# Nanobody substitutions against a DUF1398 family protein

Target, a DUF1398 family protein from Bacillaceae: MLDELSQRGINEYEIEVATGQATYKGVYKEFKTDSQVNLVVSDNFNRKKVLAAIANISLPFLAFLQEIAEAGIVSYRVLIQEKKVLYLGARGEEIEEQLKI

Starting nanobody, numbered sequentially along the chain: QVQLVESGGGLVQPGGSLRLSCAASGSIFRRYTHGWYRQAPGKQRELVAHITSSGSTNYADSVKGRFTISRDNAKNTVYLQMNSLKPEDTAVYYCNEERGGPRGEGLVDDDGYGSWGQGTQVTVSS

Co-folded model of the target and the binder:
């Protein structure tokens, strides 16, 4: 799936966790999806809980969002060429996930 | 464009059973993950069960062994068989056709961002 995005000229995308809204960015274009949910992001950043959600590869997207919202993640960026996900908490907390091909 | 219609909810006594149905239209049904979520008053919407395009299933711990998700690709319908119902299962149940992929990579297609039905109420009370 990430290879398909790269072939379409998309370099990265960002997810707003509370809404599930995605912003896709390429060299010549950017577009944003509609909101899907209205989740409450916890004020309490929980690194251990973020890592547990990342490790559960069977979670569908909305269930994943629920888990990381409860763990205090506001947004994350997927850097397609680097195959990396950067998670951001409300107070600048950061967690990096390296995606496996 | 995708429409999901839930049915099968109702009032049932503890220990009872219900079968929820979710009829989908306007999509290539067999290509997507489908799931059931529920939301009780004052709580966040939580995953109950999902079934992937390949037929793999997953369940929340609170429903394992009691609930079964299934799908019929010929009828574009997802089912949730709920047995041994408890008062804690009382919620509005929502069907979802998920297009996002694990980290949202599938959302790039704008022919229908992950659709929800309007929900069906399940009430478990004596």
């Amino acid at each position: 799936m990430l290879d398909e995005l790269s072939q379409r000229g998309i370099n990265e995308y960002e997810i707003e966790v509370a809404t599930g809204q995605a912003t896709y960015k390429g060299v010549y274009k950017e577009f944003k999806t509609d909101s899907q949910v209205n989740l409450v992001v916890s004020d309490n950043f929980n690194r251990k809980k973020v890592l547990a959600a990342i490790a559960n590869i069977s979670l569908p997207f909305l269930a994943f969002l629920q888990e990381i919202a409860e763990a205090g993640i506001v947004s994350y960026r997927v850097l397609i060429q680097e195959k990396k996900v950067l998670y951001l908490g409300a107070r600048g907390e950061e967690i990096e996930e390296q995606l496996k091909i | 464009q995708v429409q999901l219609v839930e049915s099968g909810g109702g009032l049932v006594q503890p220990g009872g059973s219900l079968r929820l149905s979710c009829a989908a239209s306007g999509s290539i049904f067999r290509r997507y993950t489908h799931g059931w979520y529920r939301q009780a008053p004052g709580k966040q919407r939580e995953l109950v069960a999902h079934i992937t395009s390949s037929g793999s299933t997953n369940y929340a711990d609170s429903v394992k062994g009691r609930f079964t998700i299934s799908r019929d690709n010929a009828k574009n319908t997802v089912y949730l068989q709920m047995n041994s119902l408890k008062p804690e299962d009382t919620a509005v149940y929502y069907c979802n056709e998920e297009r996002g992929g694990p980290r949202g990579e599938g959302l790039v297609d704008d022919d229908g961002y992950g659709s929800w039905g309007q929900g069906t109420q399940v009430t478990v009370s004596s």

All structures and binding outcomes here are computed predictions, with no experimental affinity data behind them.

## Arg103→Thr and Tyr113→Val

Arg103→Thr with Tyr113→Val is predicted to be affinity-reducing relative to the starting design, which remains the reference. In CDR3, Arg103 forms a salt bridge with target Glu97, packs against Phe64 and hydrogen-bonds to Tyr13, Ile54, Tyr76 and Tyr87. Binder Tyr113 rests on target Thr33 and Gln36. The variant has no reliable pose, plausibly because threonine lacks arginine's reach and charge, though valine may contribute.

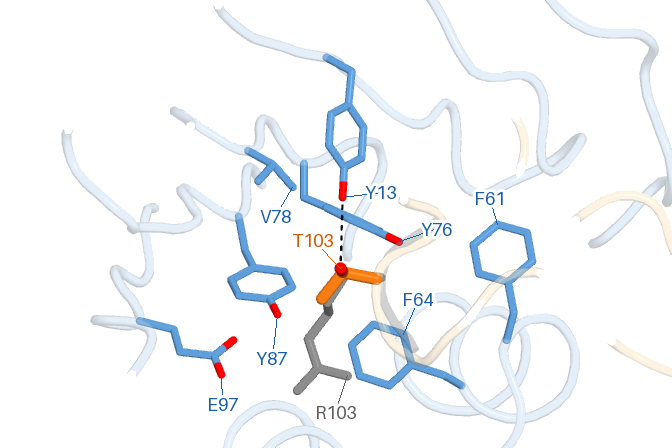
Arg103→Thr, old side chain gray and new orange, near target Tyr13, Phe64, Tyr87 and Glu97 in blue. Here and below, any dashes link polar atoms that lie close in one sampled model; the description keeps to bonds found in a majority of the models.

## His50→Tyr, Pro102→Ser and Tyr113→Phe

Scoring places His50→Tyr, Pro102→Ser and Tyr113→Phe together above the reference in predicted affinity. Tyr50, in CDR2, keeps histidine's contacts with target Ser58 and Pro60 and adds packing on Ser58. Residue 102 stays peripheral. Phe113 trades target Thr33 for Gly20, Val37, Phe61 and Leu65 while retaining Gln36. Losing the hydroxyl may suit this largely nonpolar patch. All three substitutions carry forward.

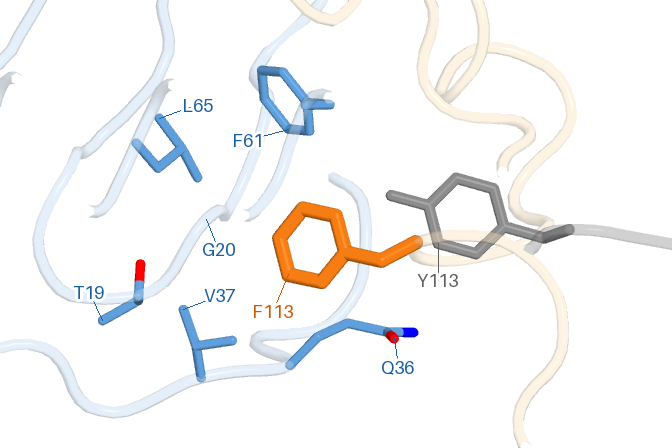
Tyr113→Phe near target Gln36, Val37, Phe61 and Leu65, with the old binder laid onto the new pose.

## Gly100→Glu and Val108→Thr

The Gly100→Glu, Val108→Thr variant is expected to roughly match the reference's affinity. Glu100 gains packing on target Ile57 and Ser58 and a hydrogen bond to Ser58. Thr108 hydrogen-bonds to target Arg8 but loses valine's packing on Leu5 and its backbone bond to Tyr24. Gains and losses may cancel, and the reference stands.

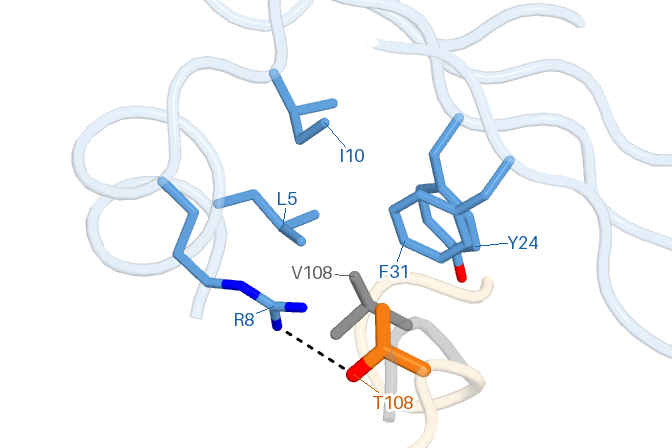
Val108→Thr near target Leu5, Arg8, Tyr24 and Phe31.

## Ser102→Phe, Arg103→Gln and Phe113→Leu

Ser102→Phe, Arg103→Gln and Phe113→Leu together are classified as strongly affinity-reducing in the model, and are dropped. No dependable complex emerges. Neutral glutamine cannot replace arginine's salt bridge to target Glu97, a possible cause that cannot be separated from the other two substitutions.

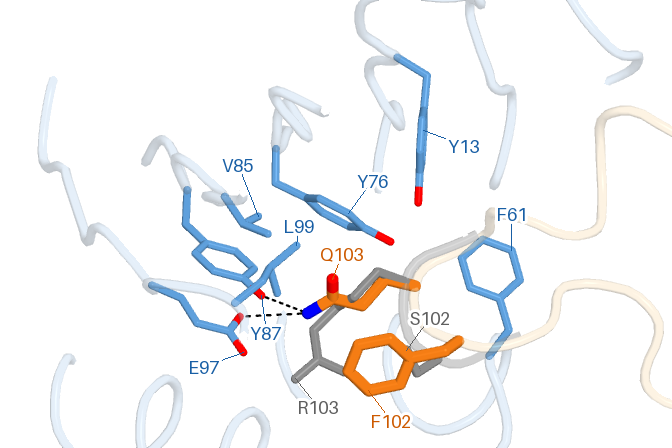
Arg103→Gln and Ser102→Phe near target Tyr13, Phe61, Tyr76 and Glu97.

## Glu98→Tyr, Gly104→Ile and Asp110→Leu

Glu98→Tyr, Gly104→Ile and Asp110→Leu put predicted binding far below the reference, which stays. In the reference, Glu98 hydrogen-bonds to the backbone of target Phe61, Gly104 bonds through its own backbone to target Tyr24, and Asp110 has no lasting contact. The variant's placement is uncertain. Added bulk at 98 or 104 could disrupt those bonds.

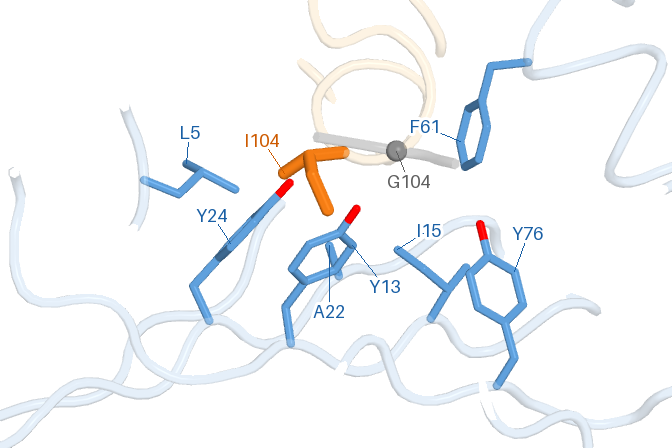
Gly104→Ile near target Tyr13, Tyr24 and Phe61, with the variant laid onto the earlier pose.

## Gly106→Val and Asp109→Phe

The Gly106→Val, Asp109→Phe variant is predicted to lose affinity and is set aside. Val106 packs on target Met1, and Phe109 on Glu4, Leu5 and Arg8. However, the Asp109 salt bridge to Arg8 disappears, and binder Val108 loses its hold on target Leu5 and its backbone bond to Tyr24. The new packing apparently does not compensate.

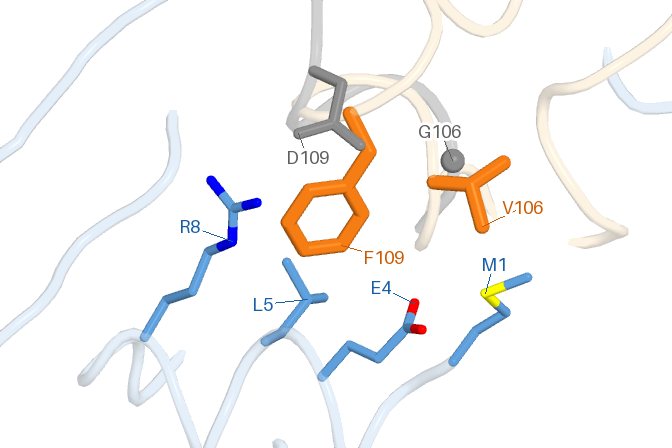
Asp109→Phe and Gly106→Val near target Met1, Glu4, Leu5 and Arg8.

## Tyr50→His and Val108→Pro

Tyr50→His with Val108→Pro is modelled as sharply affinity-reducing, so the reference holds. No convincing pose is found. Binder Val108 sits against target Leu5, Arg8, Tyr24 and Phe31, with a backbone bond to Tyr24. Proline lacks an amide hydrogen and restricts the backbone, which may distort this stretch. Histidine's share is unresolved.

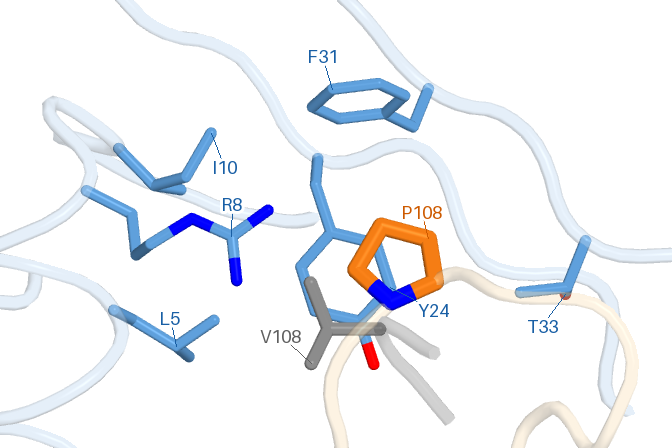
Val108→Pro near target Leu5, Arg8, Tyr24 and Phe31.

## Gly106→Val and Phe113→Tyr

Scoring puts Gly106→Val with Phe113→Tyr far beneath the reference in predicted affinity, and neither is kept. Valine replaces a glycine that grazes target Met1, while tyrosine brings a hydroxyl toward the patch around target Val37 and Leu65. Both residues have appeared in well-defined complexes, so the contacts do not explain why this pair yields none.

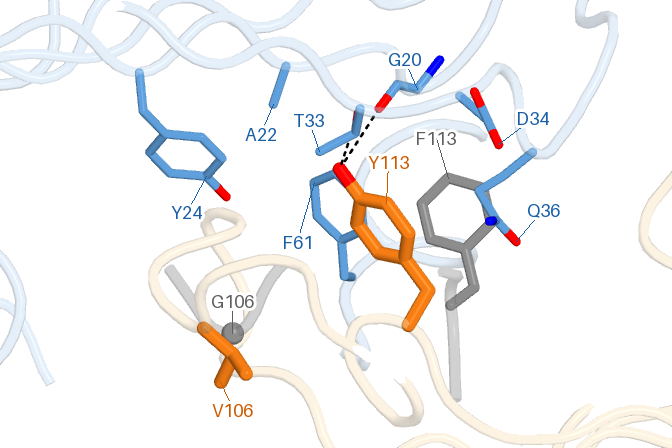
Phe113→Tyr and Gly106→Val, with target Gly20, Thr33, Gln36 and Phe61.

## Tyr50→His and Phe113→Tyr

The Tyr50→His, Phe113→Tyr variant is expected to bind more weakly than the reference, which is retained. His50 keeps only target Pro60, and Tyr113 makes no steady contact. This is the starting design plus Ser102, so serine alone does not reproduce the earlier gain, which seems to need Tyr50, Phe113 or both.

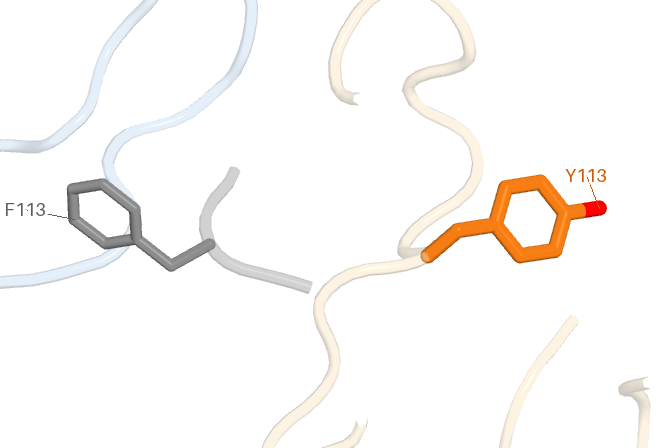
Phe113→Tyr, with the old binder laid onto the new pose and no target residue close enough to draw.

## Glu105→Leu and Val108→Ile

Glu105→Leu with Val108→Ile is predicted to be strongly affinity-reducing and is discarded. In the reference, Glu105 lies against target Met1 and Tyr13, bonding to Tyr13 through its backbone. The variant cannot be placed reliably. Position 105 may prefer a polar side chain, or isoleucine may crowd the space beside target Tyr24 and Phe31.

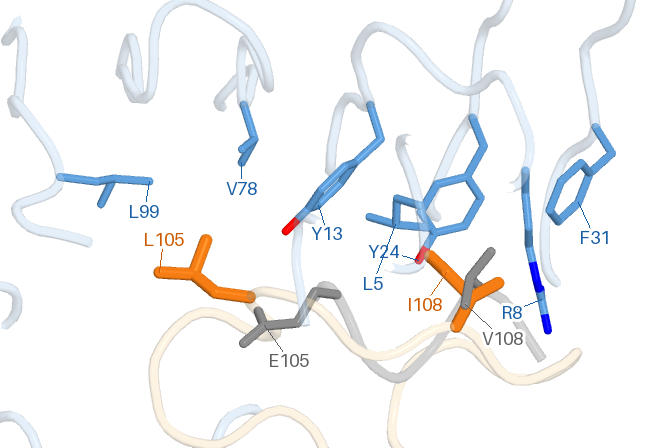
Val108→Ile and Glu105→Leu near target Leu5, Tyr13, Tyr24 and Phe31.

## Glu98→Asp and Ser102→Leu

Glu98→Asp with Ser102→Leu ranks above the reference in computed affinity and replaces it. The shorter Asp98 no longer packs on target Phe61 but keeps the bond to its backbone and the contact with Pro60. Leu102 brushes target Tyr13, Ile57, Leu99 and Ile101. Binder Arg103 gains packing on target Tyr76, and Glu105 bonds to the backbone of target Leu2. The loop may be seated better, though neither substitution can be credited alone.

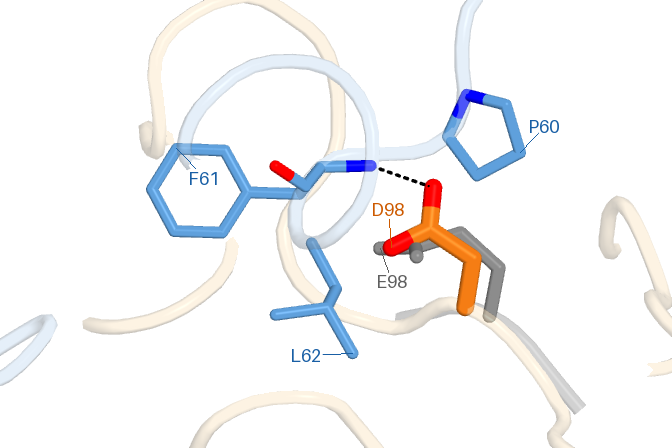
Glu98→Asp near target Pro60, Phe61 and Leu62.

## Asp98→Arg, Glu105→Val and Leu107→Met

The Asp98→Arg, Glu105→Val, Leu107→Met variant is predicted to lose much of its affinity and is not adopted. Its binding mode is unresolved. Arginine cannot accept a backbone hydrogen bond from target Phe61 as aspartate can, and valine's side chain cannot bond to target Leu2. Methionine also alters the residue packed on target Ala22, Tyr24 and Phe61. Any of these could matter.

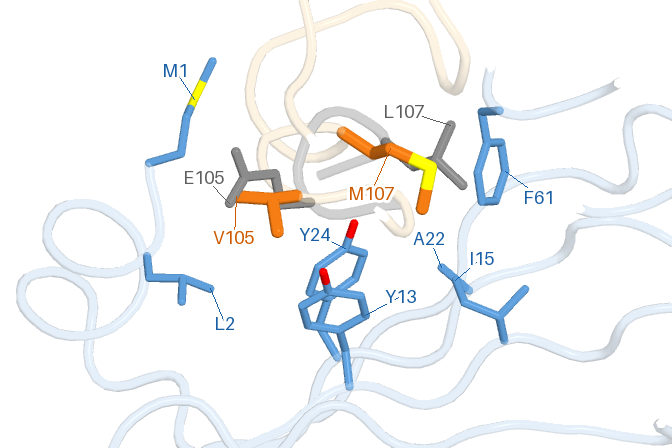
Leu107→Met and Glu105→Val near target Leu2, Tyr13, Tyr24 and Phe61.

## Tyr50→Leu and Arg103→Met

Tyr50→Leu with Arg103→Met is classed as heavily affinity-reducing by prediction, leaving the reference unchanged. No trustworthy pose results. Leucine's side chain cannot hydrogen-bond to target Ser58, and methionine offers length without a charge for target Glu97. With the threonine and glutamine variants, this suggests that 103 needs arginine's charged tip.

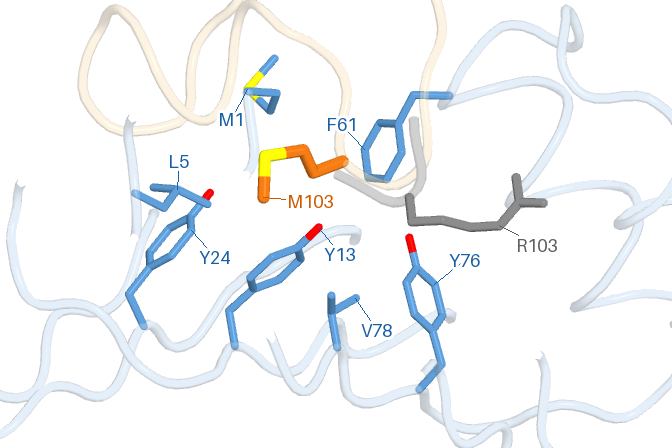
Arg103→Met near target Tyr13, Tyr24, Phe61 and Tyr76.

## Tyr50→His and Asp98→Leu

Scoring leaves Tyr50→His with Asp98→Leu far below the reference in predicted binding, and both are rejected. The variant does not dock convincingly. His50 is compatible with a defined complex in the starting design, so removing the carboxylate that bonds to target Phe61 is the likelier cause.

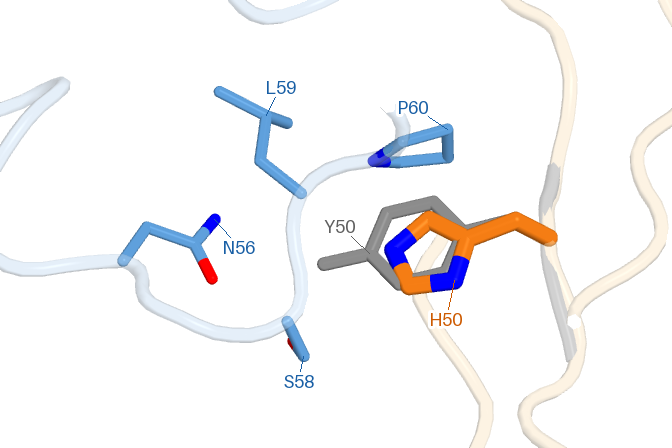
Tyr50→His near target Asn56, Ser58 and Pro60, with the variant laid onto the earlier pose.

## Gly100→Tyr and Gly104→Asn

The Gly100→Tyr, Gly104→Asn variant is expected to lose considerable affinity, so both glycines stay. No clear pose is obtained. Position 100, which skims target Phe61, tolerated glutamate earlier. That points tentatively to 104, where a side chain may disturb the backbone bond to target Tyr24, although tyrosine's bulk could also interfere.

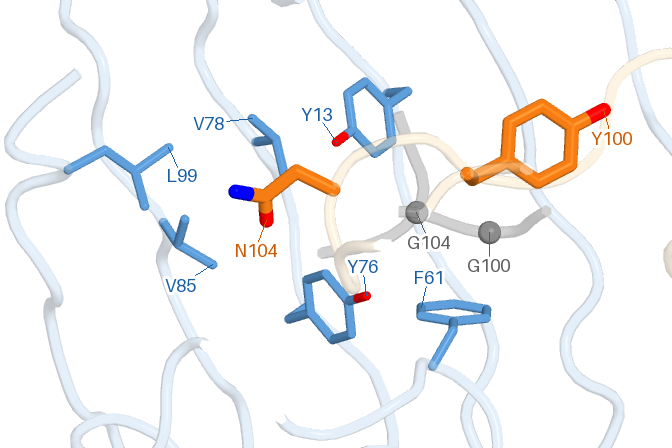
Gly104→Asn and Gly100→Tyr near target Tyr13, Phe61 and Tyr76, with the variant laid onto the earlier pose.

## Tyr50→Ser and Phe113→Leu

Tyr50→Ser with Phe113→Leu is predicted to be affinity-enhancing and becomes the reference. Ser50 touches only target Pro60, but binder Thr52 now packs on target Ser58, binder Leu47 on Pro60, and binder Asn58 bonds to target Asn56. The smaller residue may let its neighbors approach. Leu113 gives up target Gly20 and Leu62 while keeping Gln36, Val37, Phe61 and Leu65, so this patch does not seem to require a ring.

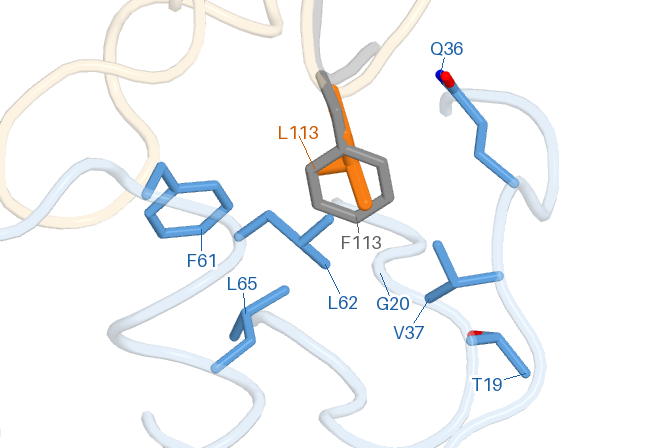
Phe113→Leu near target Gln36, Val37, Phe61 and Leu65.

## Gly104→Thr and Leu113→Ile

Gly104→Thr with Leu113→Ile falls far below the reference in modelled affinity and is not carried forward. The complex is poorly defined. Both new side chains branch next to the backbone, which may strain the loop at target Tyr24 or fit badly against target Val37 and Leu65.

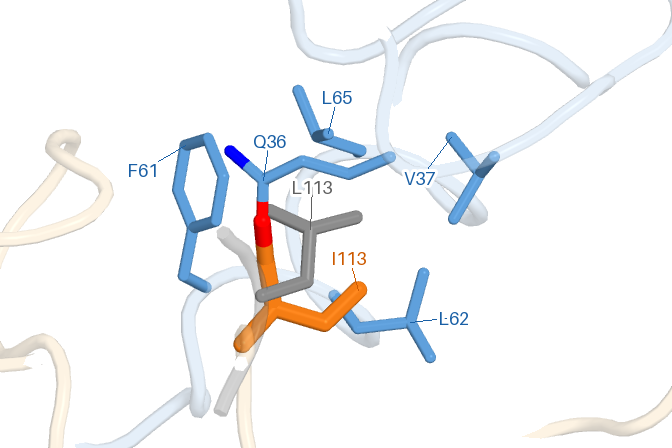
Leu113→Ile near target Gln36, Val37, Phe61 and Leu65.

## Gly104→Val and Glu105→Tyr

The Gly104→Val, Glu105→Tyr variant is predicted to bind far more weakly, and the reference stands. Again there is no credible pose. These neighbors make backbone bonds to target Tyr24 and Tyr13, and enlarging them may pull the loop out of alignment.

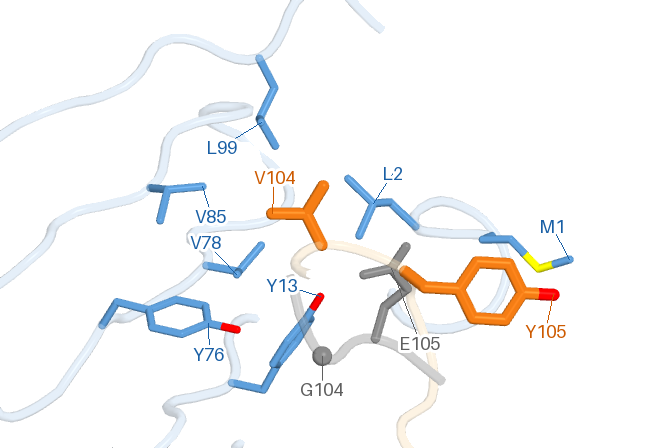
Glu105→Tyr and Gly104→Val near target Met1, Leu2, Tyr13 and Tyr76.

## Final design and target preferences

The best design carries His50→Ser, Glu98→Asp, Pro102→Leu and Tyr113→Leu. Its modelled interface is confident, and its predicted binding is far better than the starting design's.

Final sequence: QVQLVESGGGLVQPGGSLRLSCAASGSIFRRYTHGWYRQAPGKQRELVASITSSGSTNYADSVKGRFTISRDNAKNTVYLQMNSLKPEDTAVYYCNEDRGGLRGEGLVDDDGLGSWGQGTQVTVSS

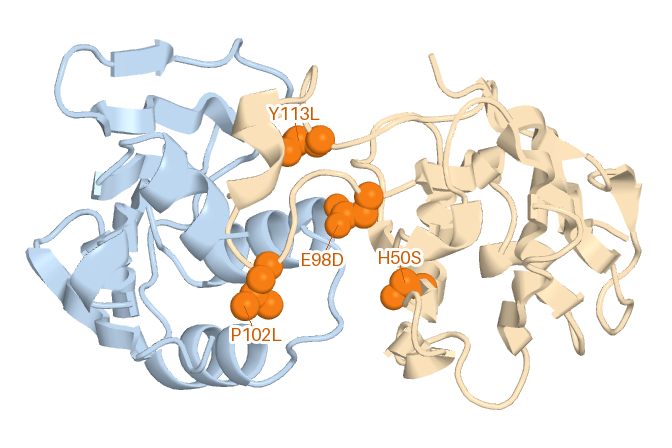
The final complex, target pale blue and binder pale orange, with side chains that differ from the start as orange spheres.

The predictions favor a CDR3 anchored by Arg103 at target Glu97 and Tyr87, and by Asp109 at target Arg8. Between these, they favor Gly104, Glu105 and Val108, whose backbones bond to target Tyr13 and Tyr24. Position 98 does best with an acid that reaches the backbone of target Phe61.

Leucine or phenylalanine at 113 suits the patch of target Val37, Phe61 and Leu65, and Leu102 can rest on target Ile57. Position 50 accepts tyrosine or, alongside Leu113, a small serine beside target Pro60. Framework Tyr37, Leu47 and Trp116 cover the target's Pro60, Leu62 and Ala63.

The predictions disfavor removing the charges at 103 and 109, adding a side chain at 104, replacing the acids at 98 and 105, and placing proline or isoleucine at 108. Every substitution was tested in combination, so these preferences remain inferences.